Editing a nanobody against primosomal replication protein N

The target is primosomal replication protein N from Gammaproteobacteria: MEENTITLSGTILEIEEPRFAPAGMPHQRFLLEHRSRQVEAGNPRIVQVKLLVEIRGELVRSAQRQVVVGQRVRVRGFLDRAGYSRSEYQDGTTGRTVLHAQMIETSP

The starting binder is a nanobody: QVQLQESGGGLVQAGGSLRLSCAVSGISIIDARTYWYRQAPGKQRELVAIIGFFGKAGYADSAKGRFTISRDNTKNTVYLQMDNLKPEDTAVYYCNADYDSTNYWGQGTQVTVSS

The site spans target strands that mix nonpolar residues (L31, L52, A82) with charged ones (E14, K50, R96), beside a loop running from G92 to G95. At the start, binder F53 and F54 in CDR2 lie against the strands. Binder D31 and R33 in CDR1 form salt bridges with target R96 and E14 respectively, and binder D98 in CDR3 pairs with target K50.

Every structure and binding verdict here comes from computation, not measurement. Numbering is sequential along each chain and follows no antibody scheme. All edits are in the binder, and each mutant is built on and compared with the reference, the best design so far. Edits carry forward only when a mutant becomes the reference.

S28P+G52L+F54N: predicted binding deteriorates sharply versus the reference. Binder F54 normally rests against target E14, I15, E16, R29, F30 and L52, while binder G52 only grazes target E14 and binder S28 has no lasting contact. The mutant cannot be placed reliably. Replacing a broad ring with a small amide is a plausible cause, though the other edits may contribute.

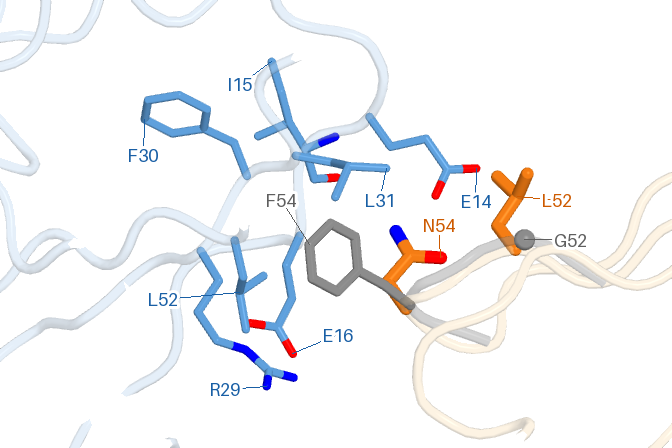
F54N and G52L are laid onto the reference pose, with old side chains gray, new ones orange, and target residues, including E14, R29 and L52, blue. The close-ups each come from a single predicted structure, whose polar contacts are dashed; the text goes by what most predictions agree on, which may be fewer bonds.

F54N+S101W, within the binding loops, is predicted to strongly disfavor binding. Binder S101 only brushes target E33, Q48 and K50 in the reference, and again no dependable pose emerges for the mutant. Suspicion falls on the shared F54N edit, although it is not tested alone.

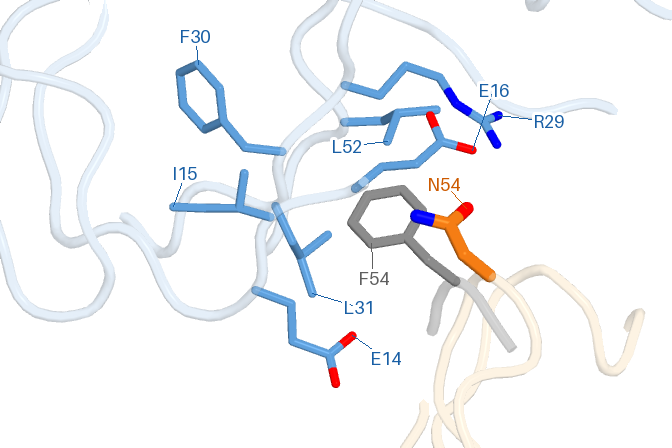
F54N is laid onto the reference pose near target E14, I15, R29 and F30.

D31F+F53L probably improves binding, according to the prediction. Binder F31 gives up the salt bridge to target R96 but keeps the backbone hydrogen bond, and its ring settles against target L52, A82 and R96. Binder L53 retains the backbone bond to target E14 and contact with target L31, while letting go of target L52 and R96. The pose shifts, and position 31 appears to take over nonpolar surface that position 53 vacates. This mutant becomes the reference.

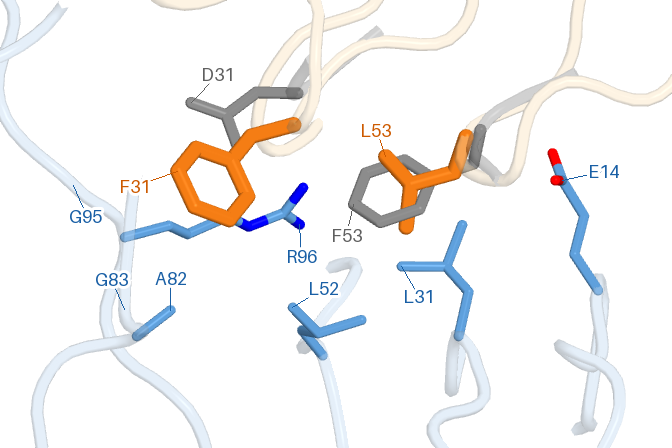
D31F and F53L are shown with target E14, L31, L52, A82 and R96.

Here is the call for D98E+Y99F+T102V: predicted binding is up. Binder E98, one carbon longer than aspartate, keeps the salt bridge to target K50 and now also lies against it. Binder F99 presses against target R96, which the tyrosine scarcely reached, while position 102 stays out of contact. Closer packing on these long basic side chains may explain the gain. All three edits enter the reference.

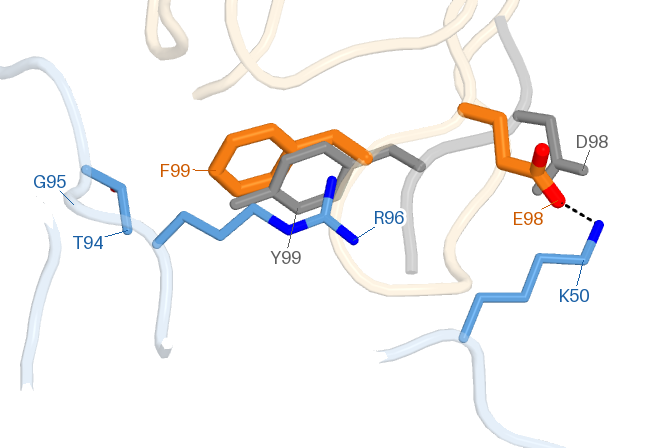
D98E and Y99F are shown with target K50, T94, G95 and R96.

F31D+L53F+E98D: modelled binding falls far below the reference. Restoring these starting residues recovers position 31's salt bridge to target R96, but removes its packing against target L52 and A82, and position 98's against target K50. Binder D100 also loses its own bridge to target R96. Binder F53 regains target L52 and R96, apparently without making up the difference.

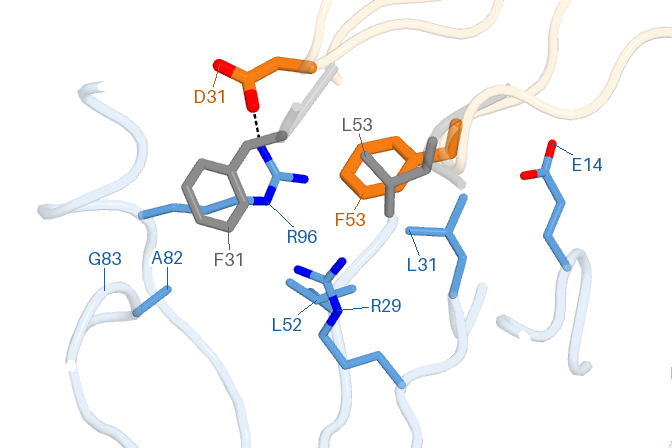
F31D and L53F are shown with target E14, L31, L52, A82 and R96.

R33N+F99L, in CDR1 and CDR3, is expected to weigh heavily against binding. In the reference, binder R33 pairs with target E14 and touches target L31, while binder F99 covers target R96. Both replacements are smaller, but with no trustworthy pose, the loss cannot be assigned to either.

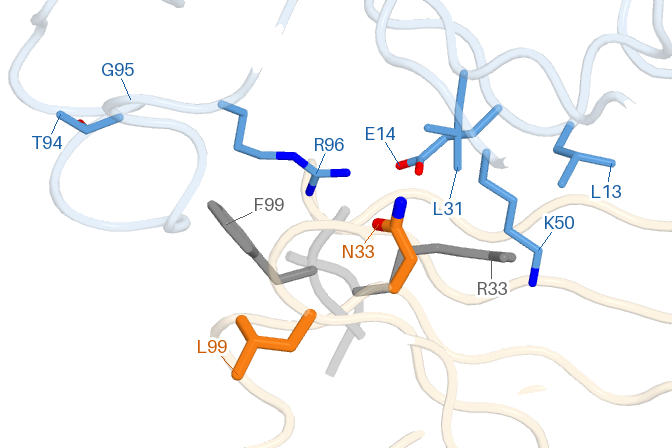
R33N and F99L are shown with target E14, L31, K50 and R96.

S28Y+D100E probably makes no difference to predicted binding. Binder Y28 spreads over target Y84, T93, T94 and G95, a region the serine hardly met. Binder E100 stays against target R96 but trades that salt bridge for hydrogen bonds to target T97. A gain and a loss may cancel, or neither may matter much. The reference is unchanged.

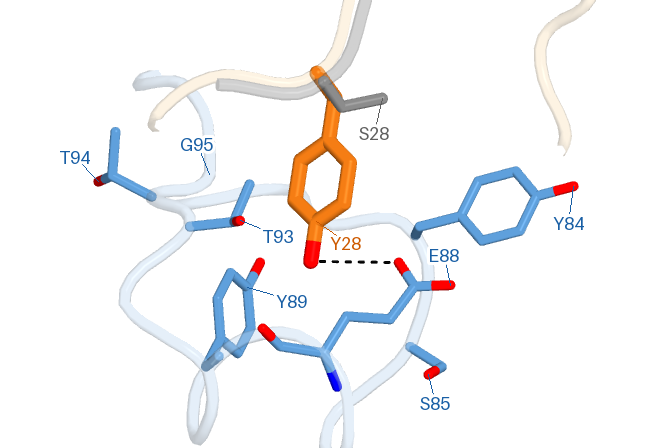
S28Y is shown with target Y84, T93, T94 and G95.

The call for G26F+S28N+R33L is that computed binding is flat. Binder F26 preserves the backbone-to-backbone hydrogen bond with target T94, and binder N28 remains peripheral. Binder L33 loses the salt bridge to target E14, but still touches target L31 and no longer puts a positive charge near target K50. That relief may offset the missing bridge. None of these edits is kept.

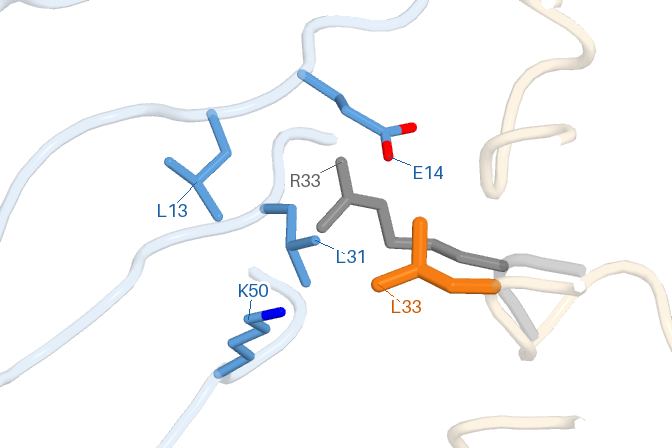
R33L is shown with target L13, E14, L31 and K50.

I30V+F99I: predicted binding deteriorates greatly versus the reference. Position 30 has no lasting contact before or after. Binder I99 fails to hold target R96 as the ring did, and binder F31 slips off target L52. A branched aliphatic side chain seems a poor substitute for a flat ring against arginine, although I30V may share the blame.

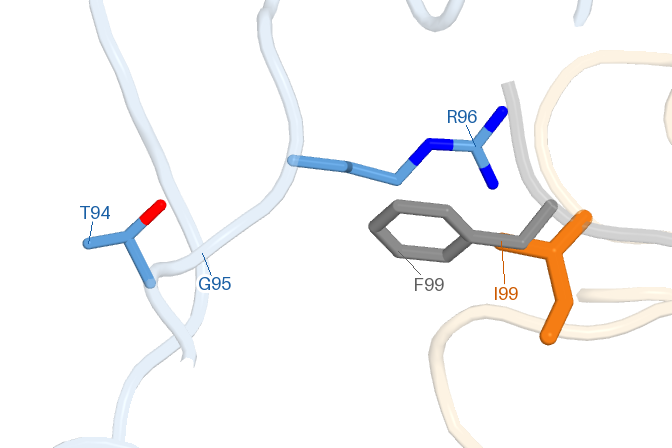
F99I is shown with target T94, G95 and R96.

G26K+E98D+D100N, within the binding region, disfavors binding in the model. Binder K26 maintains the backbone link to target T94. Binder D98 keeps its salt bridge to target K50 but loses the packing, and neutral N100 leaves target R96 for the backbone of target K50, where binder S101 loses its hydrogen bond. The CDR3 edits look the likelier cause.

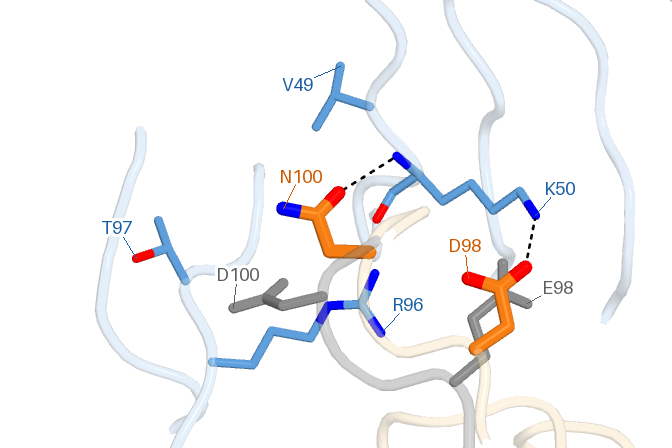
E98D and D100N are shown with target V49, K50, R96 and T97.

I29V+I30S probably improves binding, as modelled. Neither position makes steady contact with the target before or after, so the contacts do not explain the gain. An effect on the shape of CDR1 is possible, but that is conjecture. Both edits join the reference.

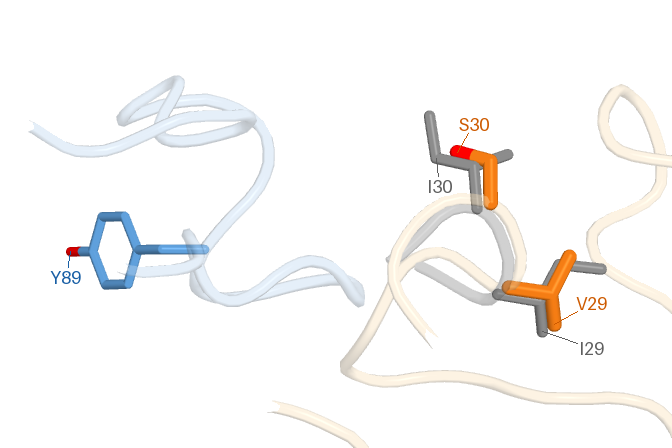
I29V and I30S are shown with target Y89.

Here is the call for R33Q+F54D: predicted binding is far down. Glutamine removes the charge that pairs with target E14, while aspartate replaces the binder's F54 ring with a negative charge where target E14 and E16 lie. No convincing pose results. Lost packing and charge repulsion are both reasonable explanations.

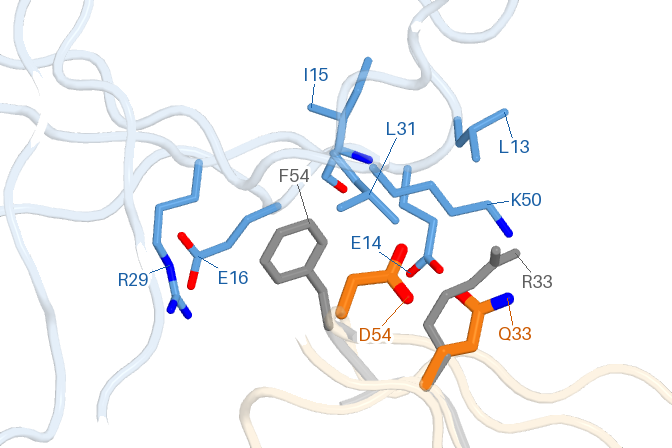
R33Q and F54D are laid onto the reference pose near target E14, E16, R29 and K50.

F31Y+F99Y+D100M: computed binding drops steeply from the reference. Binder Y31 keeps the contacts of the phenylalanine. Binder Y99 exchanges packing against target T94 and R96 for a hydrogen bond to the T94 backbone. Binder M100 still touches target R96 but loses the salt bridge and the bond to target T97, and binder S101 comes away from target V49. The visible damage is in CDR3, though a cost from the new hydroxyl at 31 cannot be excluded.

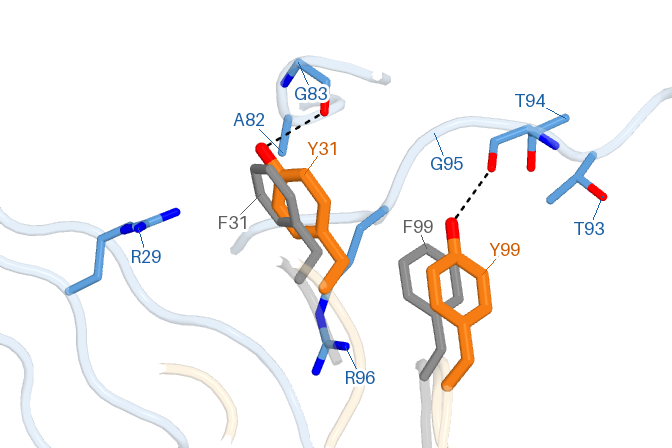
F31Y and F99Y are shown with target A82, T94, G95 and R96.

D100G+S101G, within CDR3, is predicted to strongly disfavor binding. In the reference, binder D100 holds target R96 and the backbone of target T97, while binder S101 touches target V49 and bonds to the backbone of target K50. The glycines keep none of this, and binder R33 loses target L31. Besides removing side chains, two adjacent glycines may loosen the loop.

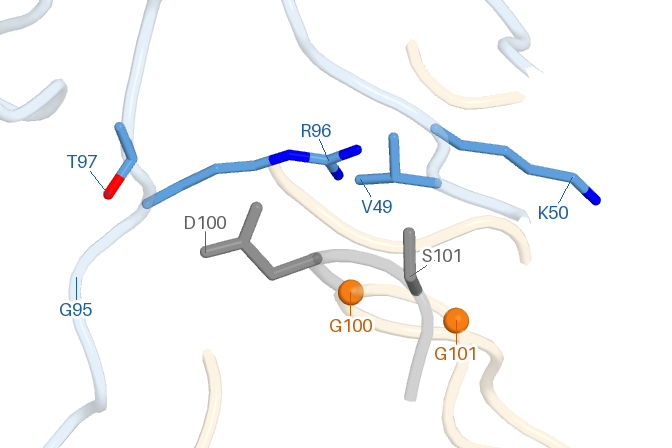
D100G and S101G are shown with target V49, K50, R96 and T97.

G52L+F54N probably impairs binding severely, by the prediction. The broad contact of binder F54 is again removed, bulk is added beside target E14, and the binder finds no settled placement. This echoes the first mutant without S28P, so the proline is not needed for such a loss.

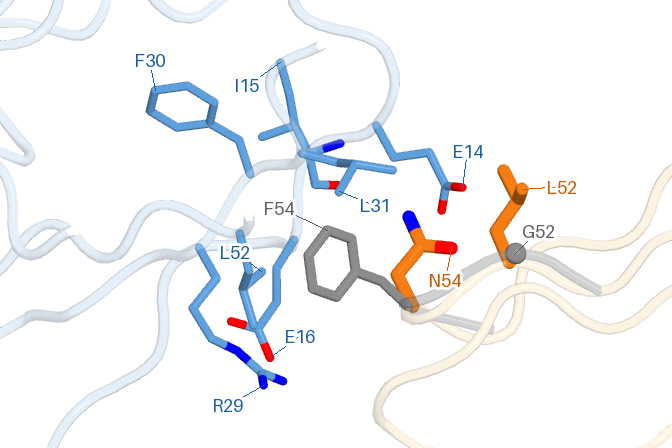
G52L and F54N are laid onto the reference pose near target E14, E16, R29 and L52.

The call for E98Q+D100N+S101M is that modelled binding is sharply down. Binder Q98 offers target K50 only a hydrogen bond, and binder N100 merely skims target G95 and R96. Binder M101 lies along target Q48, V49 and K50 but lacks the serine's hydrogen bond. Since the amides are about the size of the acids they replace, the lost charges are a likely cause.

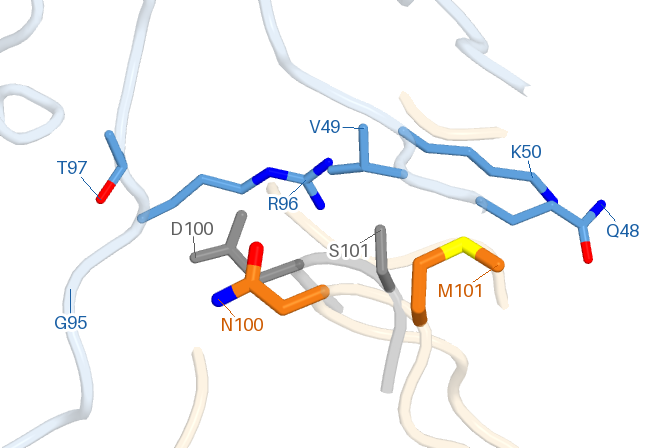
D100N and S101M are shown with target Q48, V49, K50 and R96.

F31D+E98D: predicted binding deteriorates versus the reference. Binder D31 stays against target R96 but leaves target L52 and A82, and binder D98 retains only its salt bridge to target K50. Binder D100, though unedited, loses its hold on target R96 and T97. Its salt bridge also vanishes in the earlier mutant carrying these two edits, which suggests that these positions are coupled.

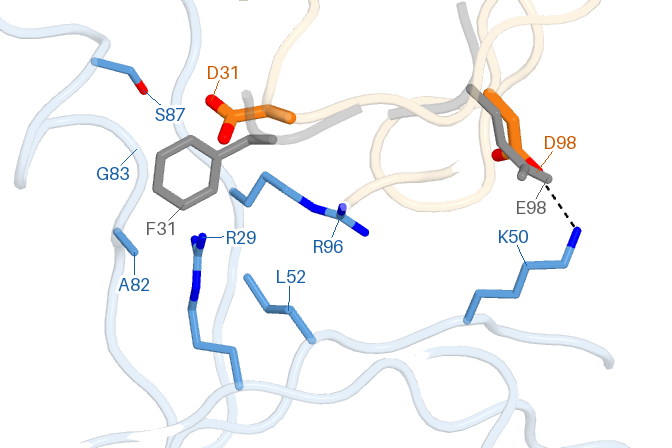
F31D and E98D are shown with target K50, L52, A82 and R96.

G52R+F54Q, within CDR2, is expected to strongly disfavor binding. No reliable pose is found, so the new contacts are unknown. Glutamine is longer than asparagine but presumably still cannot replace the ring's packing, and arginine may crowd the space that glycine leaves near target E14.

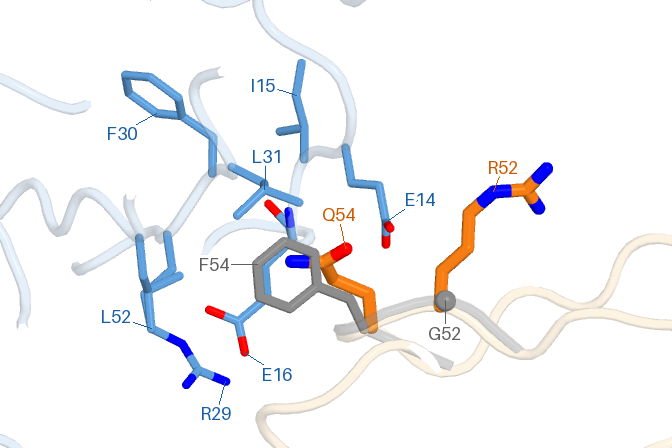
G52R and F54Q are laid onto the reference pose near target E14, E16, R29 and F30.

G26S+F54W probably impairs binding, as computed. Binder W54 reaches the same target residues as phenylalanine, while binder S26 loses the backbone hydrogen bonding to target T94. This is the only mutant at 54 to retain a pose, consistent with a preference for an aromatic ring. The decline could come from either the lost bonding or the larger ring.

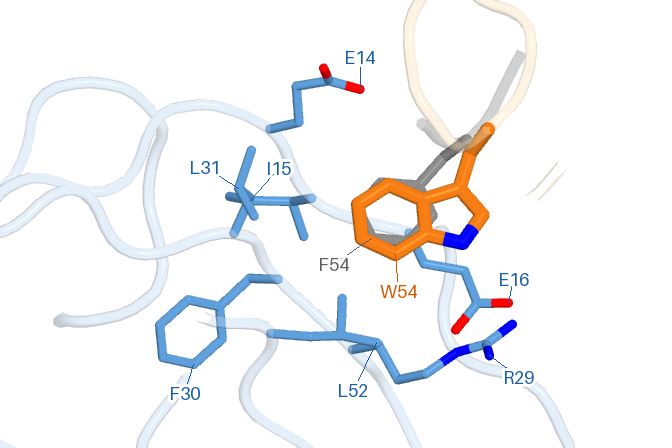
F54W is shown with target E14, I15, E16, R29, F30 and L52.

The best design carries I29V+I30S+D31F+F53L+D98E+Y99F+T102V. Its interface is modelled with confidence, and it is predicted to bind far better than the start: QVQLQESGGGLVQAGGSLRLSCAVSGISVSFARTYWYRQAPGKQRELVAIIGLFGKAGYADSAKGRFTISRDNTKNTVYLQMDNLKPEDTAVYYCNAEFDSVNYWGQGTQVTVSS

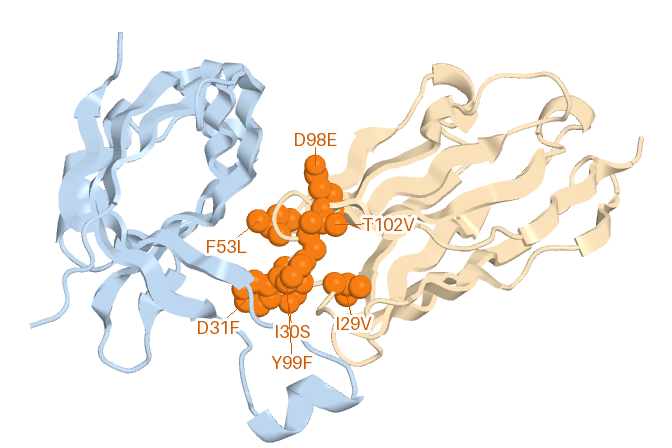
The final complex shows the target in pale blue and the binder in pale orange, with side chains that differ from the start as orange spheres.

For this target, the predictions favor three phenylalanines on the binder: F54 against the target patch around E14, R29 and L52, F31 against target L52, A82 and R96, and F99 against target T94 and R96. They pair F31 with leucine at 53. In CDR3 they favor glutamate at 98 for target K50, aspartate at 100 for target R96 and T97, and serine at 101 for the backbone of target K50. Binder R33 pairs with target E14, though leucine is tolerated there in one combination, as is glutamate at 100 in another.

The predictions argue against polar replacements at 54, aspartate at 31, aliphatic residues or tyrosine at 99, shortening E98, neutralizing or removing the CDR3 acids, and losing the backbone link from position 26 to target T94. Because every mutant combines edits, each of these preferences is an inference about a residue in the company of others.